An arginine, set between two acidic neighbors along a strand, lay at the heart of the site on this target, the 30S ribosomal protein S6 from Xanthomonadaceae. The binder was a nanobody. All structures and binding outcomes described here were predicted by computer, and none was measured in an experiment.

Target sequence: MANYQIALFTFTLSGDRSIGPTALTELWMRACGTSDVGVDRKESHREGRPVYTLYASRNLADLQGVETRLRTLLESAHLNASISPVYR

Starting nanobody: EVQLVESGGGLVQPGGSLRLSCAASGRITSDYAMAWYRQAPGKGRELVAGILFGGRTVYADSVKGRFTISRDNAKNTLYLQMNSLRPEDTAVYYCVARKEWRVFNNEVNSDDFDYWGQGTLVTVSS

Modelled complex:
């Protein structure tokens, strides 16, 4: 991880849908308005499906707007996501 | 759980060819990055060729132009076509797959592949 990036959101996808690292990075950069971002996908025994985690600067402004754009962009990509905020 | 089974290894003369196959359980070829690694006696494991997430292929410099990686998603099988084989290609070849990945600041960072096959021995000798 970069020094100042923190996890902001996680999500899972329904069905057998997935999104690759390049596509997710581009989507997340558009939601955040910056290239100072990170993404990962990990297996989760608890979830029984992959969990995607979205990282950005702790200084990222307008997290509510970022989340709204994230939801819109995932829907536009035909991805049915269950999104949870990580940062309190 | 994902299982990977390699086949096609054997003894071949220098300049010869072999085709390695890796049969995967489930439908993993479209949703995973997959690769061939090899380990020569007394050496560490090294990447030979890979198909990254999104379908881009990569090759070690030592095999470029001689080896071709390919994937048949309908058969759930990864292939390595090895041509112009040399004694230094002698190794155990492993099929590997990764479902987990991370990218930050435009750099793809991977630790280890999640799933490894048992390996298939390729010996190139006269």
């Amino acid at each position: 991880m970069a020094n100042y990036q923190i996890a902001l959101f996680t999500f899972t996808l329904s069905g057998d849908r997935s999104i690759g690292p390049t596509a997710l990075t581009e989507l997340w950069m558009r939601a955040c308005g910056t290239s100072d971002v990170g993404v990962d996908r990990k297996e989760s025994h608890r979830e029984g499906r992959p969990v995607y985690t979205l990282y950005a600067s702790r200084n990222l402004a307008d997290l509510q707007g970022v989340e709204t754009r994230l939801r819109t962009l995932l829907e536009s990509a035909h991805l049915n996501a269950s999104i949870s905020p990580v940062y309190r | 759980e994902v299982q990977l089974v390699e086949s096609g290894g054997g003894l071949v003369q220098p300049g010869g060819s072999l085709r390695l196959s890796c049969a995967a359980s489930g439908r993993i070829t479209s949703d995973y990055a997959m690769a061939w690694y090899r380990q020569a006696p007394g050496k560490g494991r090294e990447l030979v060729a890979g198909i990254l997430f999104g379908g881009r292929t990569v090759y070690a410099d030592s095999v470029k132009g001689r080896f071709t990686i390919s994937r048949d998603n309908a058969k759930n099988t990864l292939y390595l076509q090895m041509n112009s084989l040399r004694p230094e290609d002698t190794a155990v070849y492993y099929c590997v797959a990764r479902k987990e990945w991370r990218v930050f600041n435009n750099e793809v960072n991977s630790d280890d592949f999640d799933y490894w096959g048992q390996g298939t021995l390729v010996t190139v000798s006269s």

Residues are numbered sequentially along each chain, not by an antibody scheme. In the starting model, the nanobody's CDR3 loop made backbone hydrogen bonds with target V37, V39 and that arginine, R41. CDR1 reached target S18 and R41, and CDR2 rested on target P21. Each design was made from the running best, initially this nanobody, and compared with it.

The first design carried E100F in CDR3. The glutamate had lain against target K42 and E43 and hydrogen-bonded to the E43 backbone. The calculation disfavored the mutation. No reliable binding pose emerged, perhaps because a phenyl ring adds bulk and cannot supply that hydrogen bond.

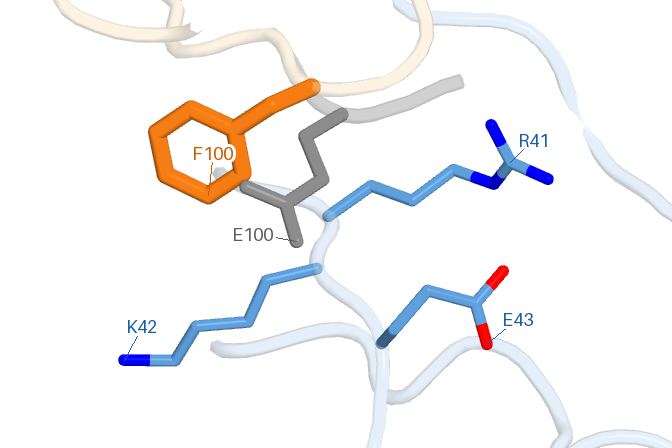
E100F, with the old side chain in gray, the new one in orange, and target R41, K42 and E43 in blue. In every panel, a dashed line is a polar contact in that particular model; the text counts only contacts that most of the models share.

In T29S/K99G/S110E, only the lysine had held steady contacts, a backbone hydrogen bond to target R41 and a salt bridge with target E43. The predicted effect was positive, and this design became the running best. G99 kept the backbone bond without the salt bridge, S29 grazed target S18, and E110 found no steady partner. Elsewhere, binder R27 and V103 gained contacts with target P50 and P21, respectively. No single mutation could be credited.

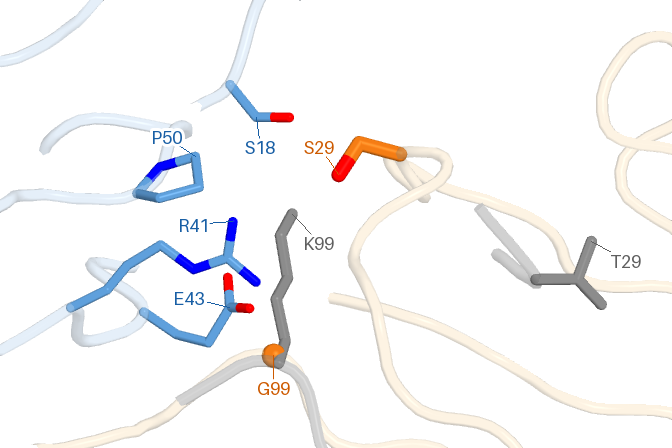
K99G and T29S beside target S18, R41, E43 and P50.

Y32N/A33N/F104T replaced two aromatic residues and an alanine that had no steady contact. Y32 had touched target R41 and hydrogen-bonded to E43, while F104 had covered target Q5, G38 and Y55. The predicted effect was neutral, so the running best stayed. In a shifted pose, N32 lost touch with the target, T104 hydrogen-bonded to target Q5, and a salt bridge from binder D31 to target R41 gave way to one from binder R98 to target D40. Gains and losses may have cancelled.

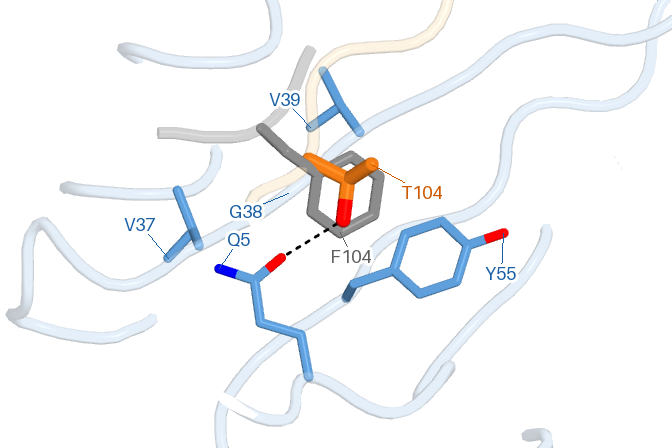
F104T near target Q5, G38 and Y55.

R102T/F104R changed the same phenylalanine and an arginine that had paired with target D40 while lying near the like-charged K42. The calculation showed no clear preference, and neither mutation was kept. T102 still touched D40 and hydrogen-bonded to K42, whereas R104 only skimmed the phenylalanine's patch. Relief of charge repulsion possibly offset the lost salt bridge and packing.

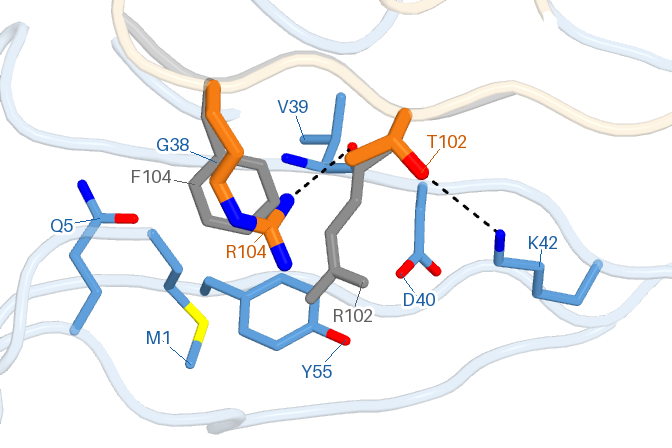
F104R and R102T with target Q5, D40, K42 and Y55.

G99K returned lysine to a position where glycine had offered only a backbone bond to target R41. It was strongly disfavored by the calculation, and the nanobody could not be placed with confidence. The contacts did not explain this, since the starting design had accommodated the same lysine.

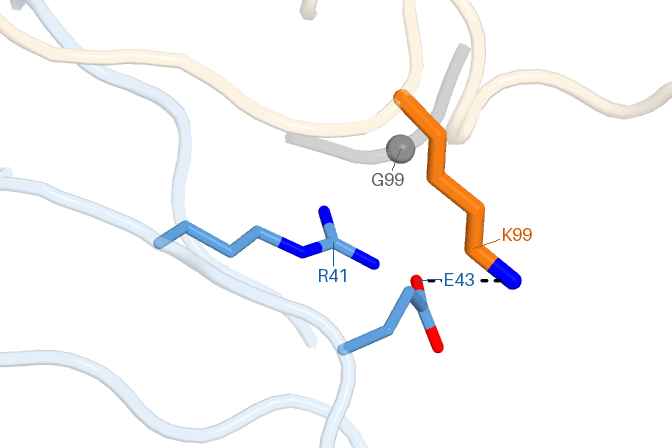
G99K next to target R41 and E43.

Y32N/L52G/E107K combined replacement of the tyrosine that met target R41 and E43 with mutations at two binder positions lacking steady contacts. The predicted effect was strongly negative, with no dependable pose. Y32N had been tolerated in other company, so a loosened CDR2 or the charge reversal at 107 may have contributed, but their effects were not separable.

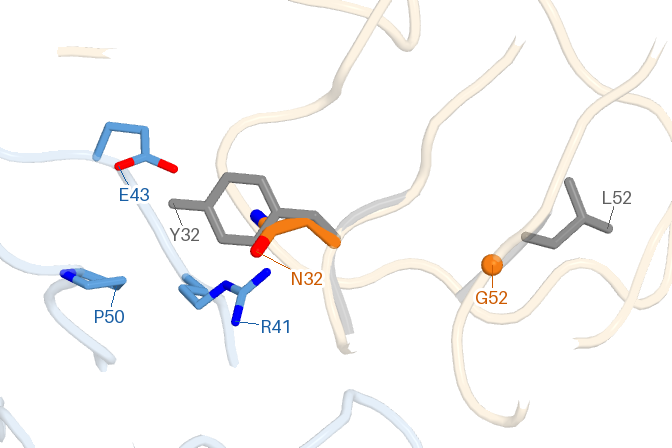
Y32N and L52G laid onto the earlier pose, with target R41, E43 and P50.

F53E/N106G altered two lightly engaged residues: F53 had brushed target P21 and R41, and N106 had brushed target T25. The calculation favored the pair, which was carried forward. E53 settled against the target loop at S18, I19 and G20, and both G106 and binder N105 formed backbone bonds with target V37. Glycine's flexibility plausibly helped CDR3 follow the target backbone, although the two mutations were not separated here.

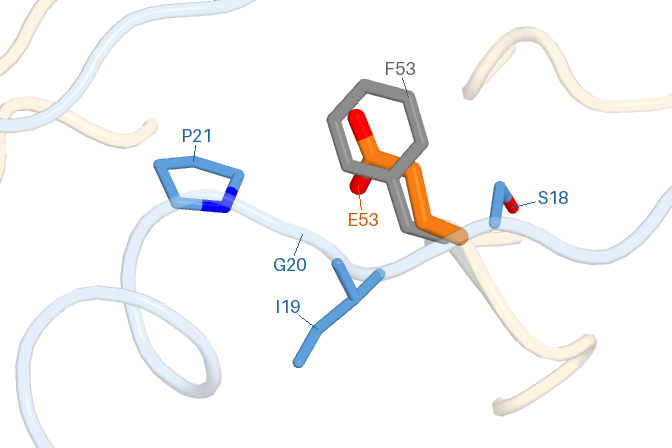
F53E with target S18 through P21, the old binder laid onto the new pose.

G99K was then made in this background, where the glycine still bonded to target R41 through its backbone. This time the predicted effect was positive, and the lysine entered the running best. K99 kept that bond and leaned on target E43, while R41 gained a salt bridge with binder E53 and a backbone bond from binder R98. The same mutation had thus given opposite results, suggesting that its value depended on how positions 53 and 106 seated the loops.

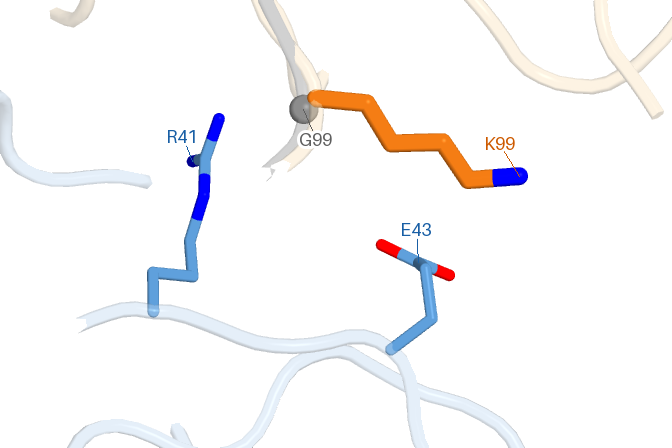
G99K and the nearby target residues R41 and E43.

E53F/G54R/F104T came next. E53 had engaged target S18 through G20 and R41, while G54 and F104 had only grazed target S18 and V37, respectively. The calculation strongly disfavored the design and gave no trustworthy pose. Losing the salt bridge while adding a positive charge near target R41 was a possible cause.

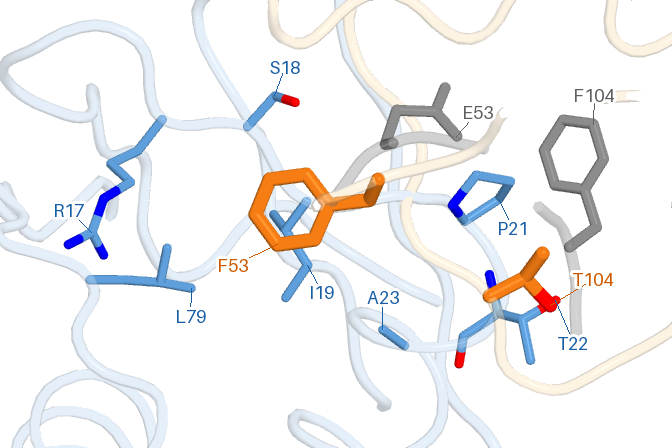
E53F and F104T laid onto the earlier pose, with target R17, S18, I19 and P21.

R98Q shortened a residue that had rested on target P21 and made a backbone bond to target R41. Its predicted effect was negative. Q98 preserved the bond but left P21, and binder E53 lost its salt bridge and its contacts with target S18 and I19. The long arginine side chain may have helped hold this region in place.

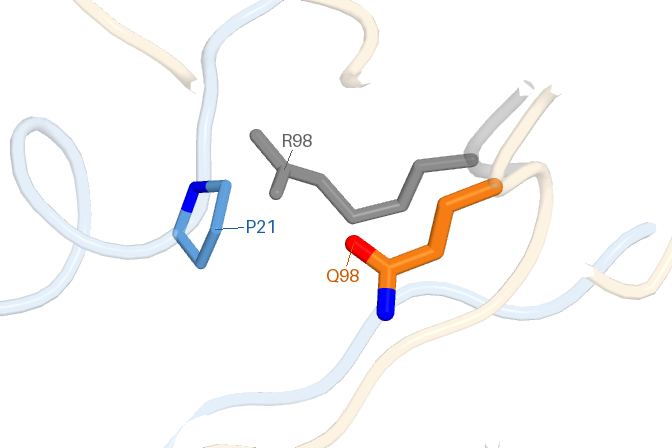
R98Q beside target P21.

In Y32N/G106H, the tyrosine had lain against target R41 and the glycine had paired with the backbone of target V37. The design was disfavored by the calculation. N32 scarcely reached R41, H106 traded the backbone bond for contact with target M29, and binder E53 again lost its salt bridge. The new contact apparently did not repay these losses.

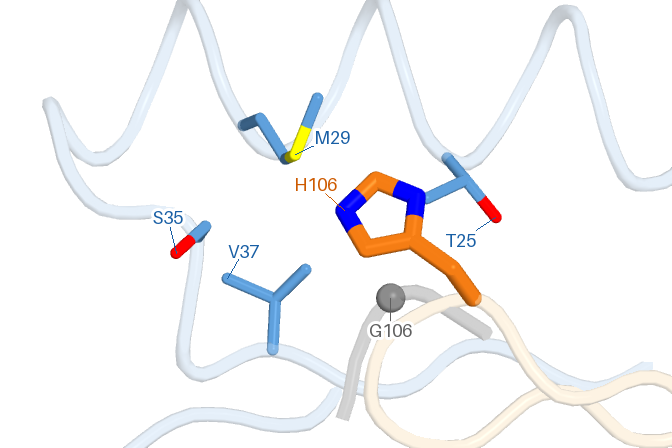
G106H among target T25, M29, S35 and V37.

W101I changed a tryptophan that had sat between target G20, P21 and L24 on one side and V39, D40, R41 and Y52 on the other, with a backbone bond to R41. The predicted effect was large and negative. No convincing pose remained, probably because a short, branched isoleucine could not fill the space occupied by a broad ring.

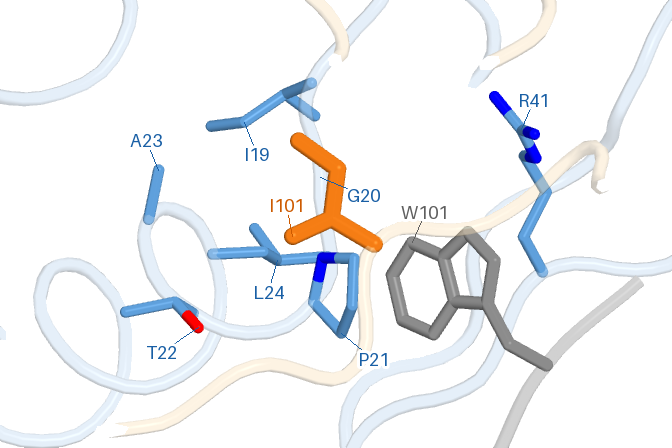
W101I laid onto the earlier pose, with target I19 through L24 and R41.

E53W/K99E replaced the glutamate that bridged to target R41 and the lysine that touched target E43. This combination was strongly disfavored by the calculation. W53 touched only target P21, and binder G106 lost its bond to target V37. E99 formed its own salt bridge with R41 but sat close to the negative E43, so the new ion pair likely came at the price of repulsion.

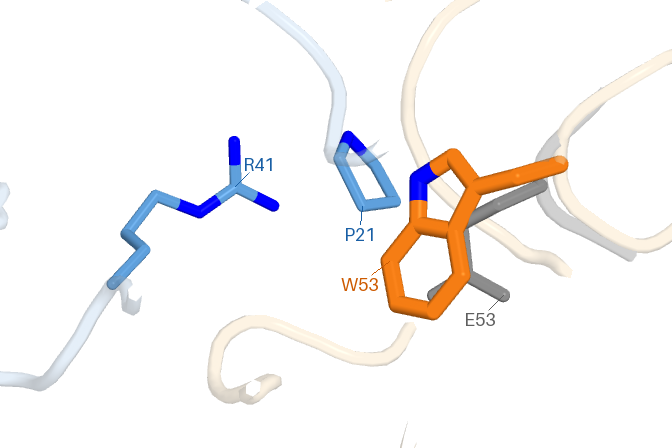
E53W with target P21 and R41, the old binder laid onto the new pose.

W101Y put a tyrosine in place of the tryptophan wedged between the target's helix and strand. The calculation favored it, making this the running best. Y101 gave up target V39 and Y52, but retained the other contacts and the R41 backbone bond, and added a hydrogen bond to the backbone of target I19. Its ring presumably filled enough of the space while its hydroxyl satisfied a polar group at the edge.

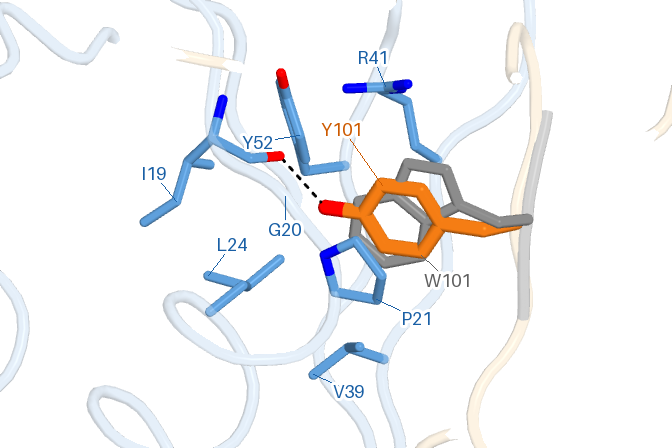
W101Y amid target I19, G20, P21, L24, V39, R41 and Y52.

E53Y changed only the glutamate that lay along target S18 through G20 and paired with R41. The predicted effect was strongly negative. Y53 rested on target P21 instead, and binder Y32 lost its contacts with target E43 and P50. Phenylalanine and tryptophan had also been modelled at P21, suggesting that a ring here could not reproduce the glutamate's loop contacts and charge pairing.

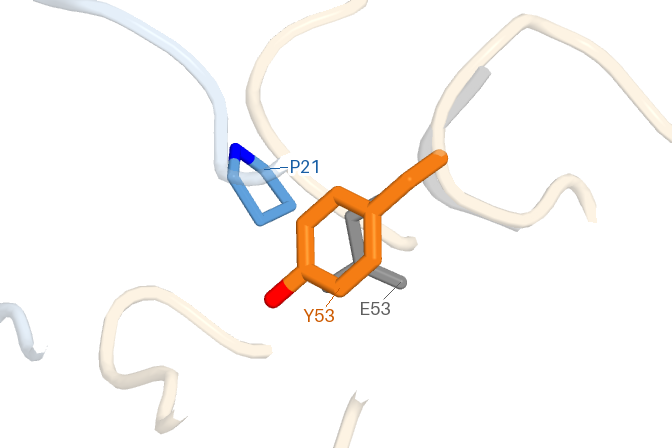
E53Y near target P21, the old binder laid onto the new pose.

E53W/K99S/Y101W changed the residues that formed salt bridges with target R41 and E43, along with the tyrosine bonded to target I19. The calculation disfavored it by a wide margin. The pose moved, with W53 on target P21, S99 hydrogen-bonded to E43, and W101 back in its former contacts. The single mutations at 53 and 101 suggested that both positions contributed, while the serine's share remained unclear.

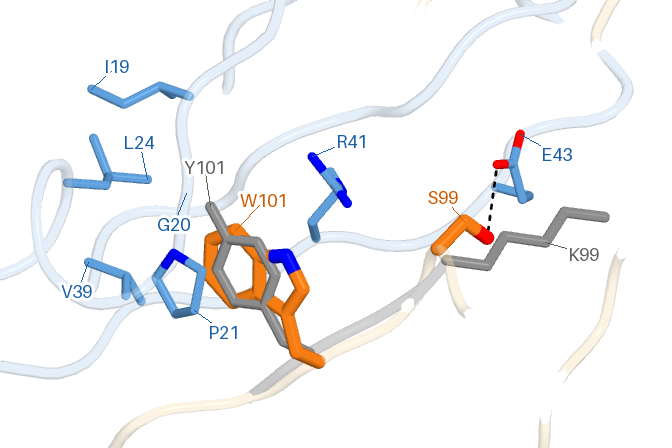
Y101W and K99S with target I19, P21, L24, R41 and E43.

R98Y replaced an arginine that touched target P21 and bonded through its backbone to R41, although their positive charges lay close together. A strongly negative effect was predicted, and the complex had no reliable pose. As with glutamine, removing the charge brought no net benefit, which hinted that arginine's reach and flexibility mattered more than the repulsion.

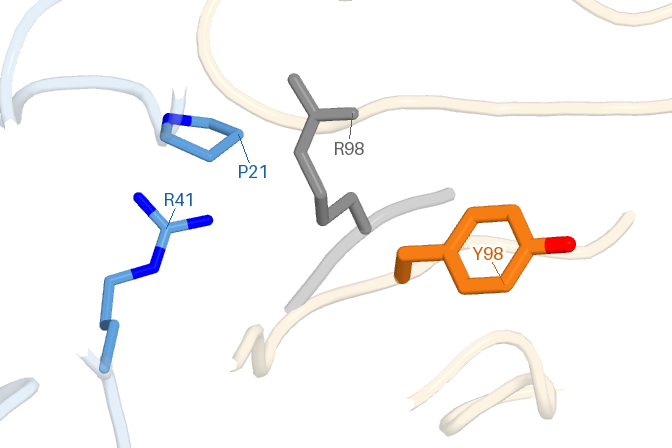
R98Y beside target P21 and R41.

The best design overall was therefore the one produced by W101Y. It differed from the start by T29S/F53E/W101Y/N106G/S110E, with K99 removed and later restored. The calculation strongly favored it over the starting nanobody and placed its interface with confidence.

Final nanobody: EVQLVESGGGLVQPGGSLRLSCAASGRISSDYAMAWYRQAPGKGRELVAGILEGGRTVYADSVKGRFTISRDNAKNTLYLQMNSLRPEDTAVYYCVARKEYRVFNGEVNEDDFDYWGQGTLVTVSS

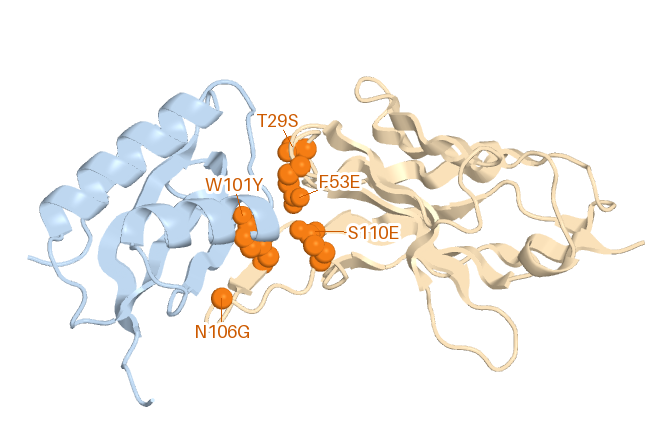
The final complex, with the target in pale blue, the binder in pale orange, and side chains that differ from the start as orange spheres.

Taken together, the predictions favored a binder whose CDR3 paired with the target backbone at V37, V39 and R41, through binder positions 101, 103, 105 and 106. Position 101 called for an aromatic ring against target G20, P21 and L24, preferably a tyrosine able to bond to I19. Around it, the preferred binder residues were glutamate at 53, facing target R41 and the S18 loop, and arginine at 98, reaching target P21. Lysine at 99 complemented target E43, but was favored only once E53 and G106 were present. Glycine at 106 and tyrosine at 32 were supported less directly, having been changed only in combinations, while 102 and 104 tolerated some substitution.

The predictions argued against aromatic residues at 53, tyrosine or glutamine at 98, phenylalanine at 100 and isoleucine at 101, and more tentatively against an acid at 99. They favored an aromatic anchor between the target's helix and strand, surrounded by backbone hydrogen bonds and by flexible, charged side chains suited to target R41 and E43.